Editing a minibinder against ribosomal RNA small subunit methyltransferase G

The binder covers a surface of bacterial ribosomal RNA small subunit methyltransferase G made of a helix, a neighbouring strand and a loop, with charged side chains scattered around aromatic ones.

Target sequence: MFHVKHFNIPDEKIKRIEEYVSELLRWNRRINLIGRDDEDWVWDFLVYPICLLSLKIRTGTLLDLGAGSGVGGFVLKIINEELNVTMAERREKKCVFLRHIKTKLGIDVDIYCGDVREGDFTGFDYLLLRGVRLQPWHKGIARYIIYFSDIEGEWRIKEVIKWKKGKIRIIEGIE

Starting binder: VPPSDYPLPSDPAERAAYFRELEREFDRLDAAGPSGSGAELSRLTQIEAALTLARHAELRERRARNPRGRPLQ

The predicted pose of the binder on its target:
């Protein structure tokens, strides 16, 4: 949509994001994935900051922890096809939705339905935390943590990306 | 069900055979699609998680063997 037009994303990728948003809103009526039934809100608050991240996160490996609706992982993967995306979600109904999107839209992501602490999920380049509180145990998962909320505790902020509705913090994830 | 605490076979051939069997089961359940039961959908989700865990473990082993290599291509 023209909500993200200035990012110069190819029209074919914009259409795939539109299909994702359409499916998200359709499913949200049944399983409450995002708490809102407002397409403009989805574009302005959920999709837009991910497009901003796509300018910096282009390749490497990313863990979308507590993926929920999958907006972070799916939109990044649609834009940057060379990115390796793993989506971790503990709630089975949300995992079913993630697989549905993966299959229907042909988005090549990996889905882990479970608690990442029960697996050996380290060695990522990026850890995406959106709607999940930053915790001390998140150290060591990835080189960088991408965090959307205010930080409590001692974390080394490498960069802050400001946008009209908030801030995105890039945090050192190893130390 | 391959839980997160399942130890992978140490033998590469046994490990490959185990994952091939999981991939076959995944394909069979996925092909059942709309006619699948709730139990079959749960099993599909569990297999997908196990395959994701296995792919990540392989990536980490590759990176450990070649620390100057690219993360993924």
């Amino acid at each position: 949509m023209f909500h993200v037009k200035h990012f110069n994303i190819p029209d074919e990728k914009i259409k795939r994001i539109e299909e994702y948003v359409s499916e998200l809103l359709r499913w949200n009526r049944r399983i409450n994935l995002i708490g809102r039934d407002d397409e403009d809100w989805v574009w302005d608050f959920l999709v837009y900051p991910i497009c901003l991240l796509s300018l910096k996160i282009r390749t490497g490996t990313l863990l979308d922890l507590g993926a929920g609706s999958g907006v972070g992982g799916f939109v990044l993967k649609i834009i940057n096809e060379e990115l390796n995306v793993t989506m971790a979600e503990r709630r089975e109904k949300k995992c079913v939705f993630l697989r549905h999107i993966k299959t229907k839209l042909g988005i090549d992501v990996d889905i882990y339905c479970g608690d990442v602490r029960e697996g050996d999920f380290t060695g990522f380049d990026y850890l995406l935390l959106r709607g999940v509180r930053l915790q001390p145990w998140h150290k060591g998962i990835a080189r960088y943590i991408i965090y959307f909320s205010d930080i409590e505790g001692e974390w080394r902020i490498k960069e802050v990306i400001k946008w009209k509705k908030g801030k995105i913090r890039i945090i050192e994830g190893i130390e | 069900v391959p839980p997160s605490d399942y130890p992978l076979p140490s033998d590469p051939a046994e490990r490959a055979a185990y994952f091939r069997e999981l991939e076959r089961e995944f394909d069979r359940l996925d092909a059942a699609g709309p006619s699948g039961s709730g139990a079959e959908l749960s099993r599909l989700t569990q297999i997908e998680a196990a395959l994701t865990l296995a792919r990540h473990a392989e990536l980490r082993e590759r990176r450990a063997r070649n620390p100057r290599g690219r993360p993924l291509q």

The binder's second helix runs from the target's helical E92 and R99, across the strand from D110 to C113, to the loop from G119 to D125. All structures here are models, and every effect on binding is an estimate that no experiment has tested. Each design edits the best binder so far, called the reference, and is compared with it.

1. T45M and H56Q together reduce predicted binding. In the starting binder's second helix, T45 hydrogen-bonds to the target's R99 and rests against C113, while H56 lies against the target's F121 and F124 and bonds to the T122 backbone. The edits remove a hydroxyl and an aromatic ring, and the variant has no reliable placement, so either could be responsible.

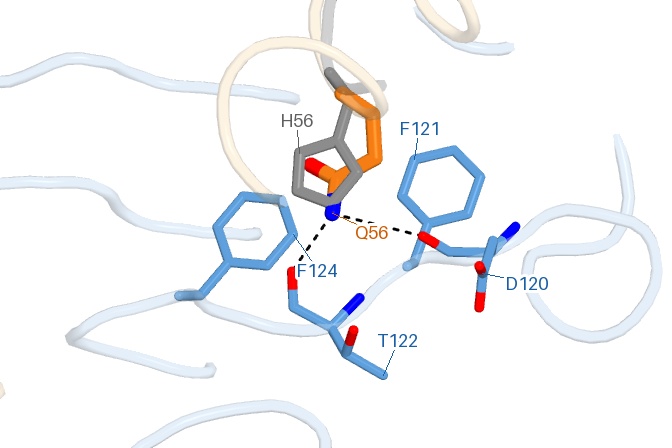
H56Q near the target's D120, F121, T122 and F124, with the old side chain gray, the new one orange and target residues blue. The close-ups each come from a single predicted structure, whose polar contacts are dashed; the description keeps to bonds found in a majority of the models.

2. With F19R and R60L, predicted affinity rises, and this design becomes the reference. Position 19, in the first helix, has no lasting target contact before or after. In the second helix, R60 gives up its salt bridge to the target's D120 and hydrogen bond to T122, leaving leucine against G123. H56 also loses touch with the target's F121. These contacts do not explain the gain.

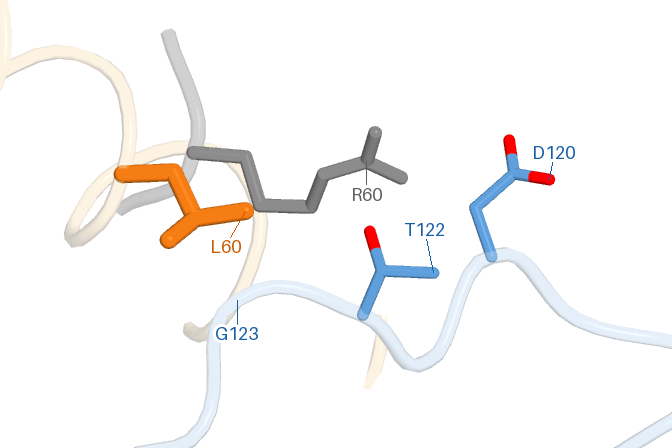
R60L beside the target's D120, T122 and G123.

3. L41H with H56L brings a large predicted loss. The binder's L41 only grazes the target's E92, whereas H56 bonds to the T122 backbone and leans on F124. Leucine cannot make that hydrogen bond, a plausible cause, but the model finds no dependable binding position and the edits cannot be separated.

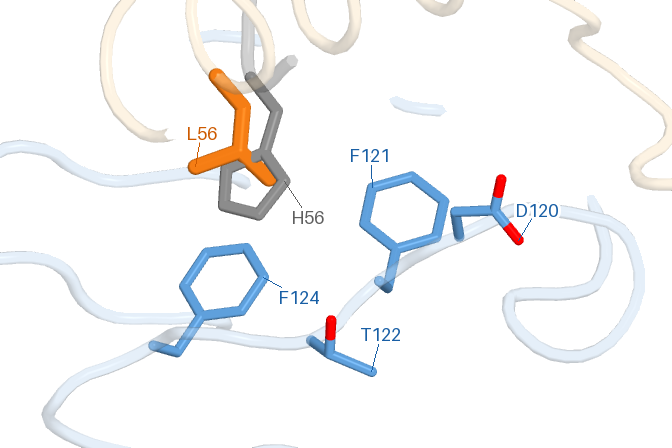
H56L overlaid on the reference pose, with the target's D120, F121, T122 and F124.

4. T45I and R55I are expected to hurt badly. In the reference, T45 sits against the target's C113, and R55 pairs with D110 while lying near the positive K102. Isoleucine at 55 would relieve that repulsion but sacrifice the salt bridge, and at 45 it adds bulk. With the variant's placement uncertain, these remain possible explanations.

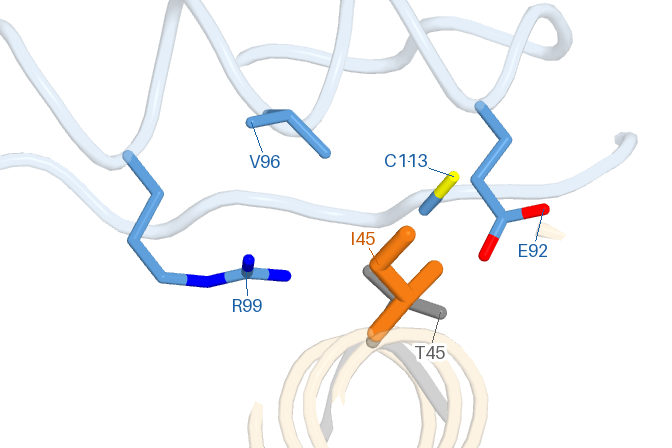
T45I overlaid on the reference pose, near the target's E92, V96, R99 and C113.

5. E23D and A49N give a predicted gain and are carried forward. A49, in the second helix, touches only the target's Y112; asparagine keeps that contact, reaches C113 and hydrogen-bonds to its backbone. A small amide suits a strand with an available backbone group, so N49 is the likelier contributor, although it is not tested alone. In the first helix, D23 just brushes the target's K102. The binder also shifts, bringing its F26 onto the target's R99, L59 onto N84 and R19 near K102, while T52 leaves Y112.

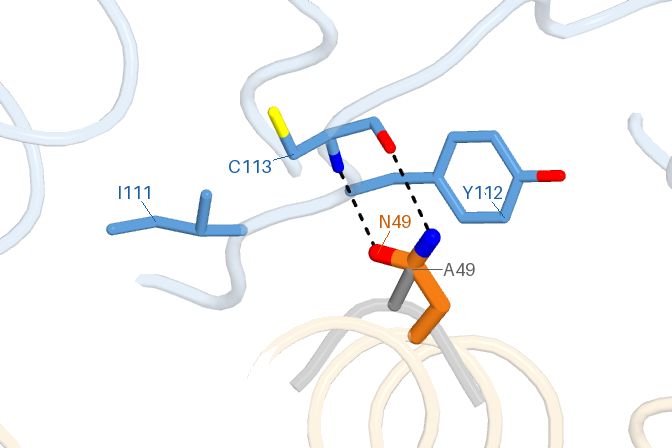
A49N beside the target's I111, Y112 and C113.

6. The design with F26V and D27L, both in the first helix, ranks lower. Valine still meets the target's R99 and adds T103, but offers no flat ring for the arginine to lie against. Leucine barely reaches T103, to which D27 was hydrogen-bonded, and the binder's L59 leaves the target's N84. Losing the ring or the polar bond could account for the result.

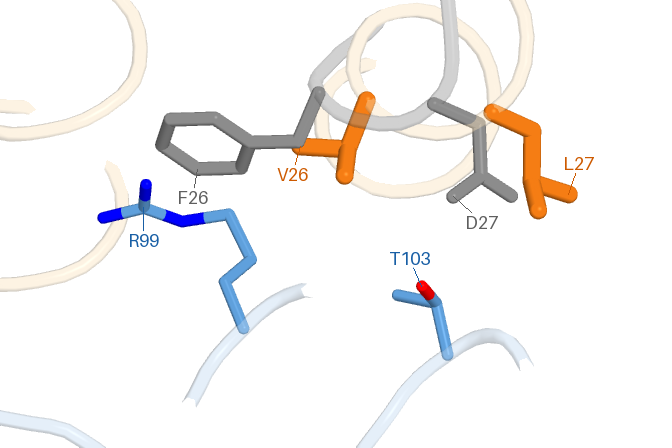
F26V and D27L near the target's R99 and T103.

7. Predicted affinity falls sharply with N49L and R55Y. Leucine lacks the amide that ties the binder's N49 to the target's C113 backbone. R55 has only glancing contact with the target's N84 and D110 in this reference, which points suspicion toward position 49, though the variant yields no trustworthy complex to inspect.

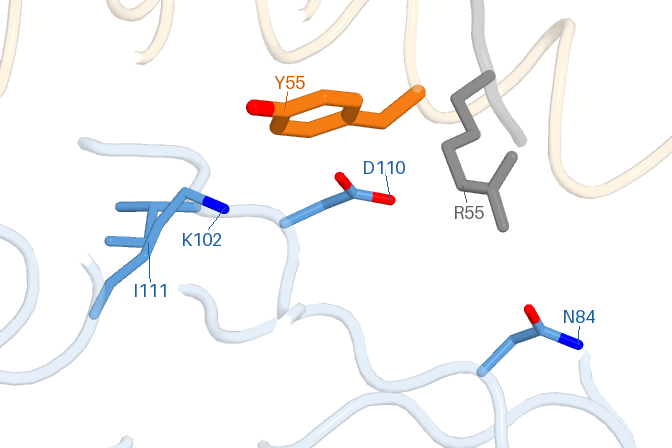
R55Y overlaid on the reference pose, with the target's N84, K102, D110 and I111.

8. F26W and R70N leave predicted binding essentially unchanged, and the reference stays. Tryptophan lies against the target's R99 as phenylalanine does, suggesting that either ring can serve. Position 70, in the binder's tail, has no persistent contact in either form. A new contact between the binder's D30 and the target's H100 brings no evident benefit.

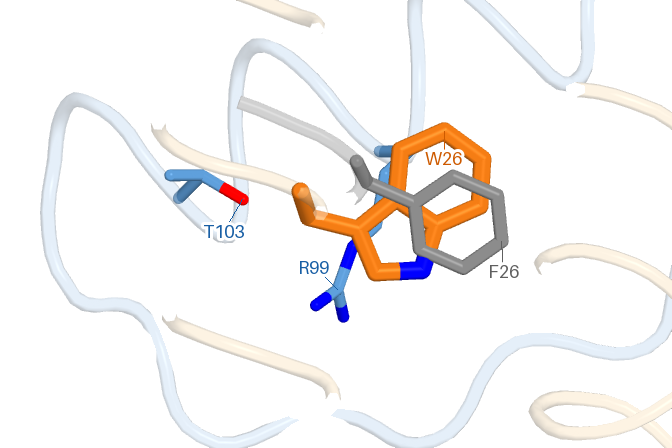
F26W beside the target's R99 and T103.

9. D23S with E48R produces a predicted loss. E48, in the second helix, forms a salt bridge with the target's R99 and touches I111. Arginine instead sets one positive charge against another, the most likely cause. Serine at 23 loses a faint contact with the target's K102, and the binder shifts, taking its F26 off R99.

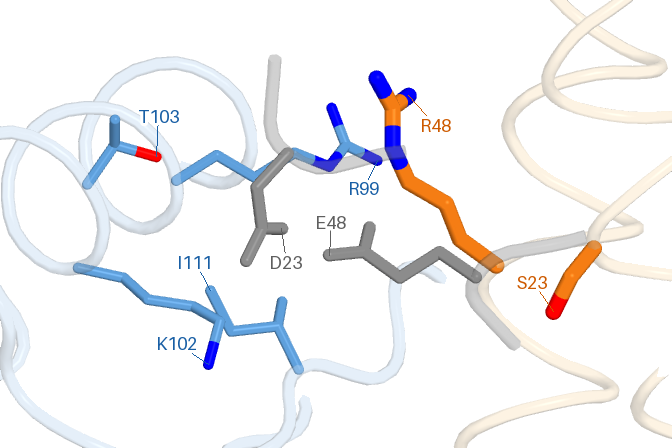
E48R and D23S near the target's R99, K102, T103 and I111.

10. R19M and T52R greatly reduce predicted binding. In this reference, R19 forms a salt bridge with the target's D110, despite the nearby K102, and methionine cannot replace it. T52, midway along the second helix, fits against the target's D110 and I111 and bonds to the I111 backbone. Arginine may be too long for this close approach, but no convincing complex emerges to show it.

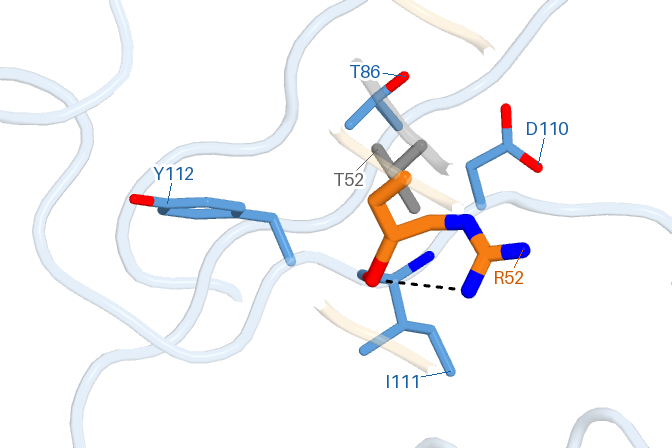
T52R near the target's T86, D110, I111 and Y112.

11. H56Q paired with Q73R is expected to hurt. Glutamine stays against the target's F124 but lacks histidine's hydrogen bond to the T122 backbone, so being polar seems insufficient here. At the binder's end, R73 skims the target's K56, where Q73 had no steady partner. The lost bond is a reasonable explanation, consistent with designs 1 and 3, although each includes another edit.

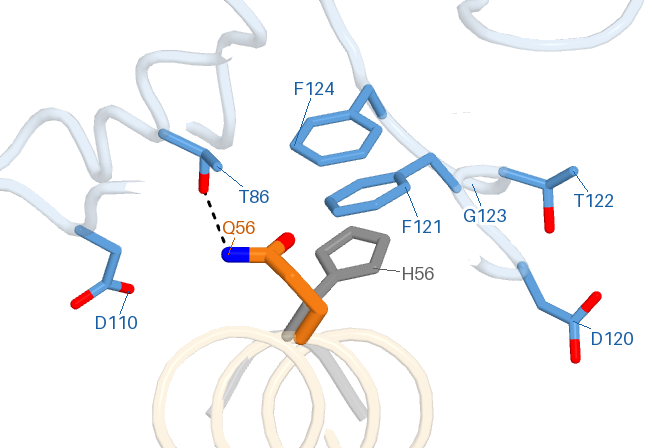
H56Q among the target's T86, D110 and D120 through F124.

12. P34E, L41F, L59Y and L60R together improve predicted binding, making a new reference. Phenylalanine at 41 turns a marginal touch into packing against the target's E92 and V96. Tyrosine at 59 rests on the target's T61, whereas leucine met N84. Restored R60 regains the D120 salt bridge and bonds to both the side chain and backbone of T122, while keeping contact with G123. The binder's R55 also gains a salt bridge to the target's D108; E34, in a loop, has no regular partner. Better packing and charge pairing plausibly share the credit, though design 2 gained while losing R60.

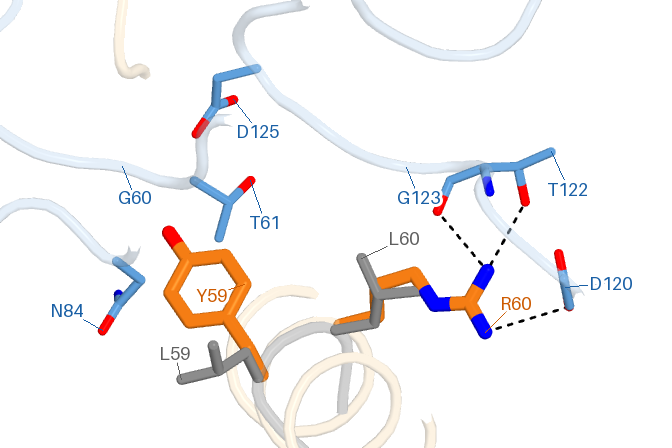
L60R and L59Y near the target's G60, T61, N84, D120, T122, G123 and D125.

13. With F26Y and N49Y, the design ranks far lower. At 26, tyrosine preserves the kind of ring that lies on the target's R99, and tryptophan was tolerated there. At 49, it puts a bulky ring where a small amide bonds to the target's C113 backbone. The variant cannot be placed with confidence, but design 7 also casts suspicion on replacing N49.

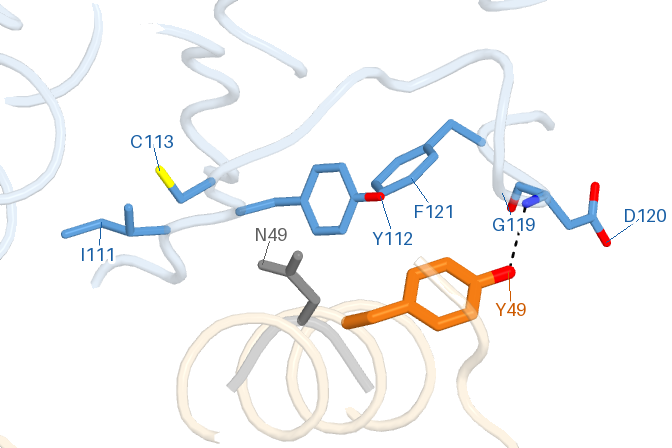
N49Y near the target's I111, Y112, C113, G119, D120 and F121.

14. Predicted affinity holds about steady with R70F and L72M, which are not kept. Both lie in the binder's tail. Position 70 loses a slight touch on the target's D125, and methionine at 72 meets the target's Y144 in place of K56 and Y126. One peripheral contact appears to substitute for another.

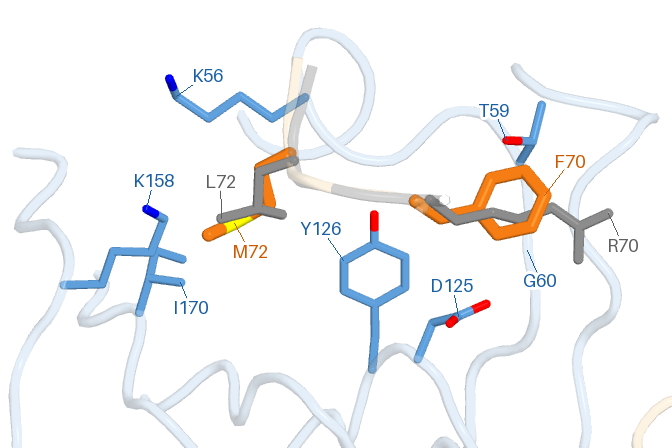
L72M and R70F near the target's K56, T59, G60, D125, Y126, K158 and I170.

15. R19H, F26W, F41W and Q73G add up to a predicted loss. H19 no longer sets a full positive charge near the target's R99 and barely reaches D110. W26 stays on R99, and W41 adds the target's C95 to E92 and V96. Glycine at 73 loses a backbone-to-backbone hydrogen bond with the target's K56, perhaps through greater flexibility. The contacts identify no clear culprit, but larger rings do not ensure a gain.

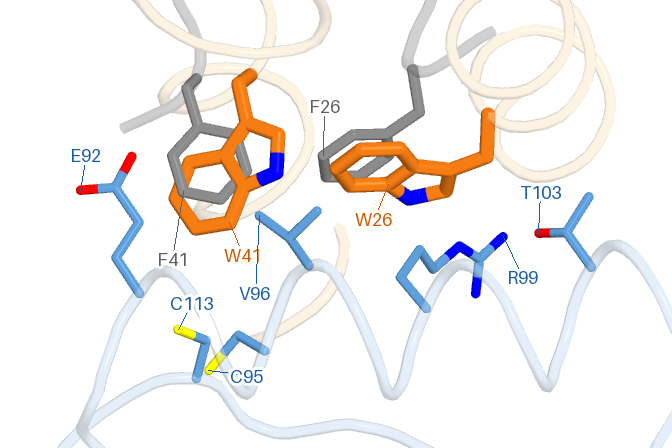
F41W and F26W near the target's E92, C95, V96, R99, T103 and C113.

16. Predicted binding is reduced by F26Q and L53V. Glutamine touches the target's R99 and T103 but, like valine earlier, lacks a ring. In the second helix, the shorter V53 keeps the target's Y112 and F121 but no longer reaches G119. The binder's D23 loses a salt bridge to R99, and R60 loses its hold on the T122 backbone and G123. New contacts from the binder's T45, T52 and H56 apparently do not compensate.

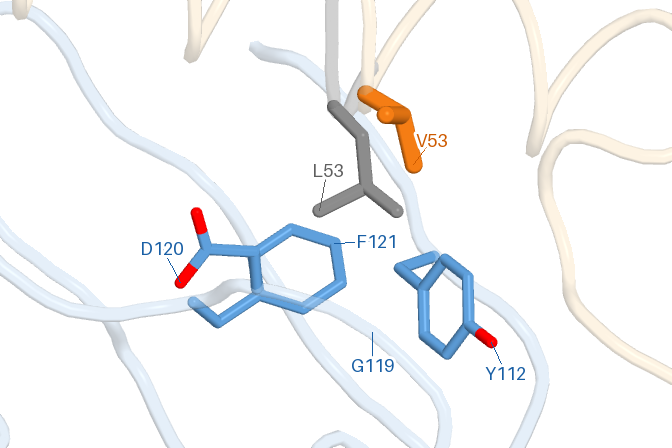
L53V beside the target's Y112, G119, D120 and F121.

17. R55Y, R60L, R63K and L72Y cause a steep predicted loss. In the reference, R55 pairs with the target's D108 and D110, R60 with D120, and R63 with D125, while L72 rests on K56 and Y126. Only position 63 keeps its charge, and the binder's placement becomes unreliable. Weaker pairing with these aspartates is a likely reason. R60L was part of an earlier gain, whereas R55 replacements have consistently accompanied large losses.

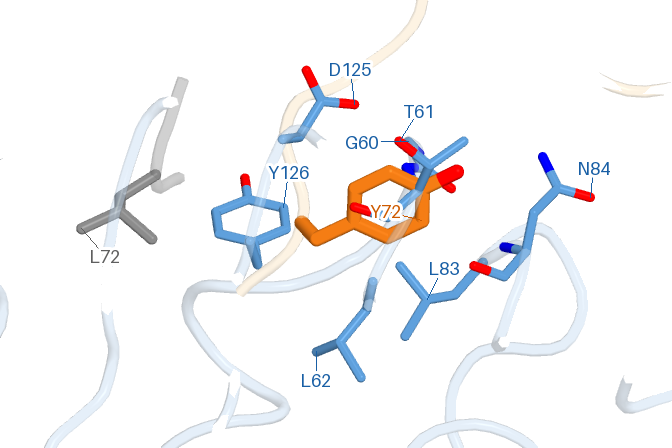
L72Y overlaid on the reference pose, near the target's G60, T61, L62, L83, N84, D125 and Y126.

18. T52K with Q73R ranks much lower, with no dependable model of the complex. Lysine replaces the compact threonine that bonds to the target's I111 backbone, and arginine replaces the terminal residue whose backbone bonds to the target's K56. As in design 10, a long positive side chain at 52 is the probable problem, though neither design isolates it.

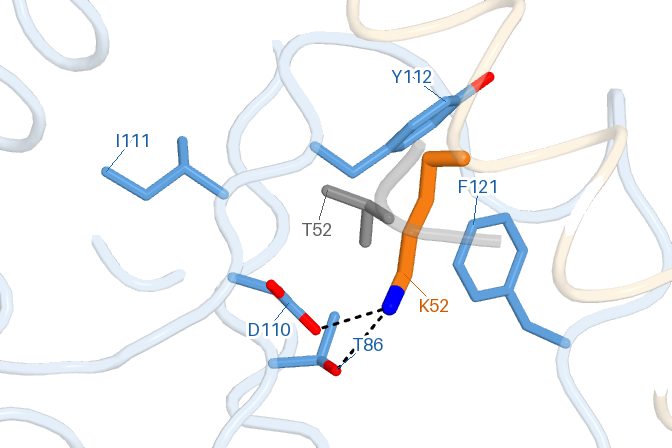
T52K near the target's T86, D110, I111, Y112 and F121.

Design 12 is the best overall, ranking far above the start with a confidently predicted interface. It carries F19R, E23D, P34E, L41F, A49N and L59Y, with position 60 back to arginine.

Final binder: VPPSDYPLPSDPAERAAYRRELDREFDRLDAAGESGSGAEFSRLTQIENALTLARHAEYRERRARNPRGRPLQ

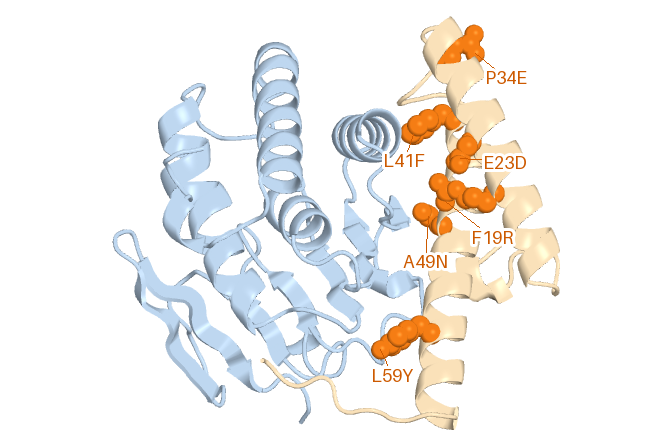
The final complex, with the target pale blue, the binder pale orange and side chains that differ from the start as orange spheres.

The predictions favor a binder whose second helix fits closely along the target's strand and loop, although edits always came in combinations, so each preference is an inference. At the centre, they favor compact polar residues: T45 against the target's C113, and N49 and T52 bonding to the backbones of C113 and I111. Beside these, L53 spans the target's Y112, G119 and F121, and H56 combines packing on F124 with a bond to the T122 backbone.

Around that centre, the target's R99 suits an acidic residue at binder position 48 and a ring at 26, with D23 adding a salt bridge. The target's E92 and V96 accommodate F41, and T61 accommodates Y59. Its aspartates pair with arginines at 55, 60 and 63, though the evidence for 60 is mixed. The binder's tail tolerates some variation at 70 and 72. The predictions argue against bulky side chains at 49 and 52, a positive charge at 48, losing the ring at 26, and replacing R55 or H56.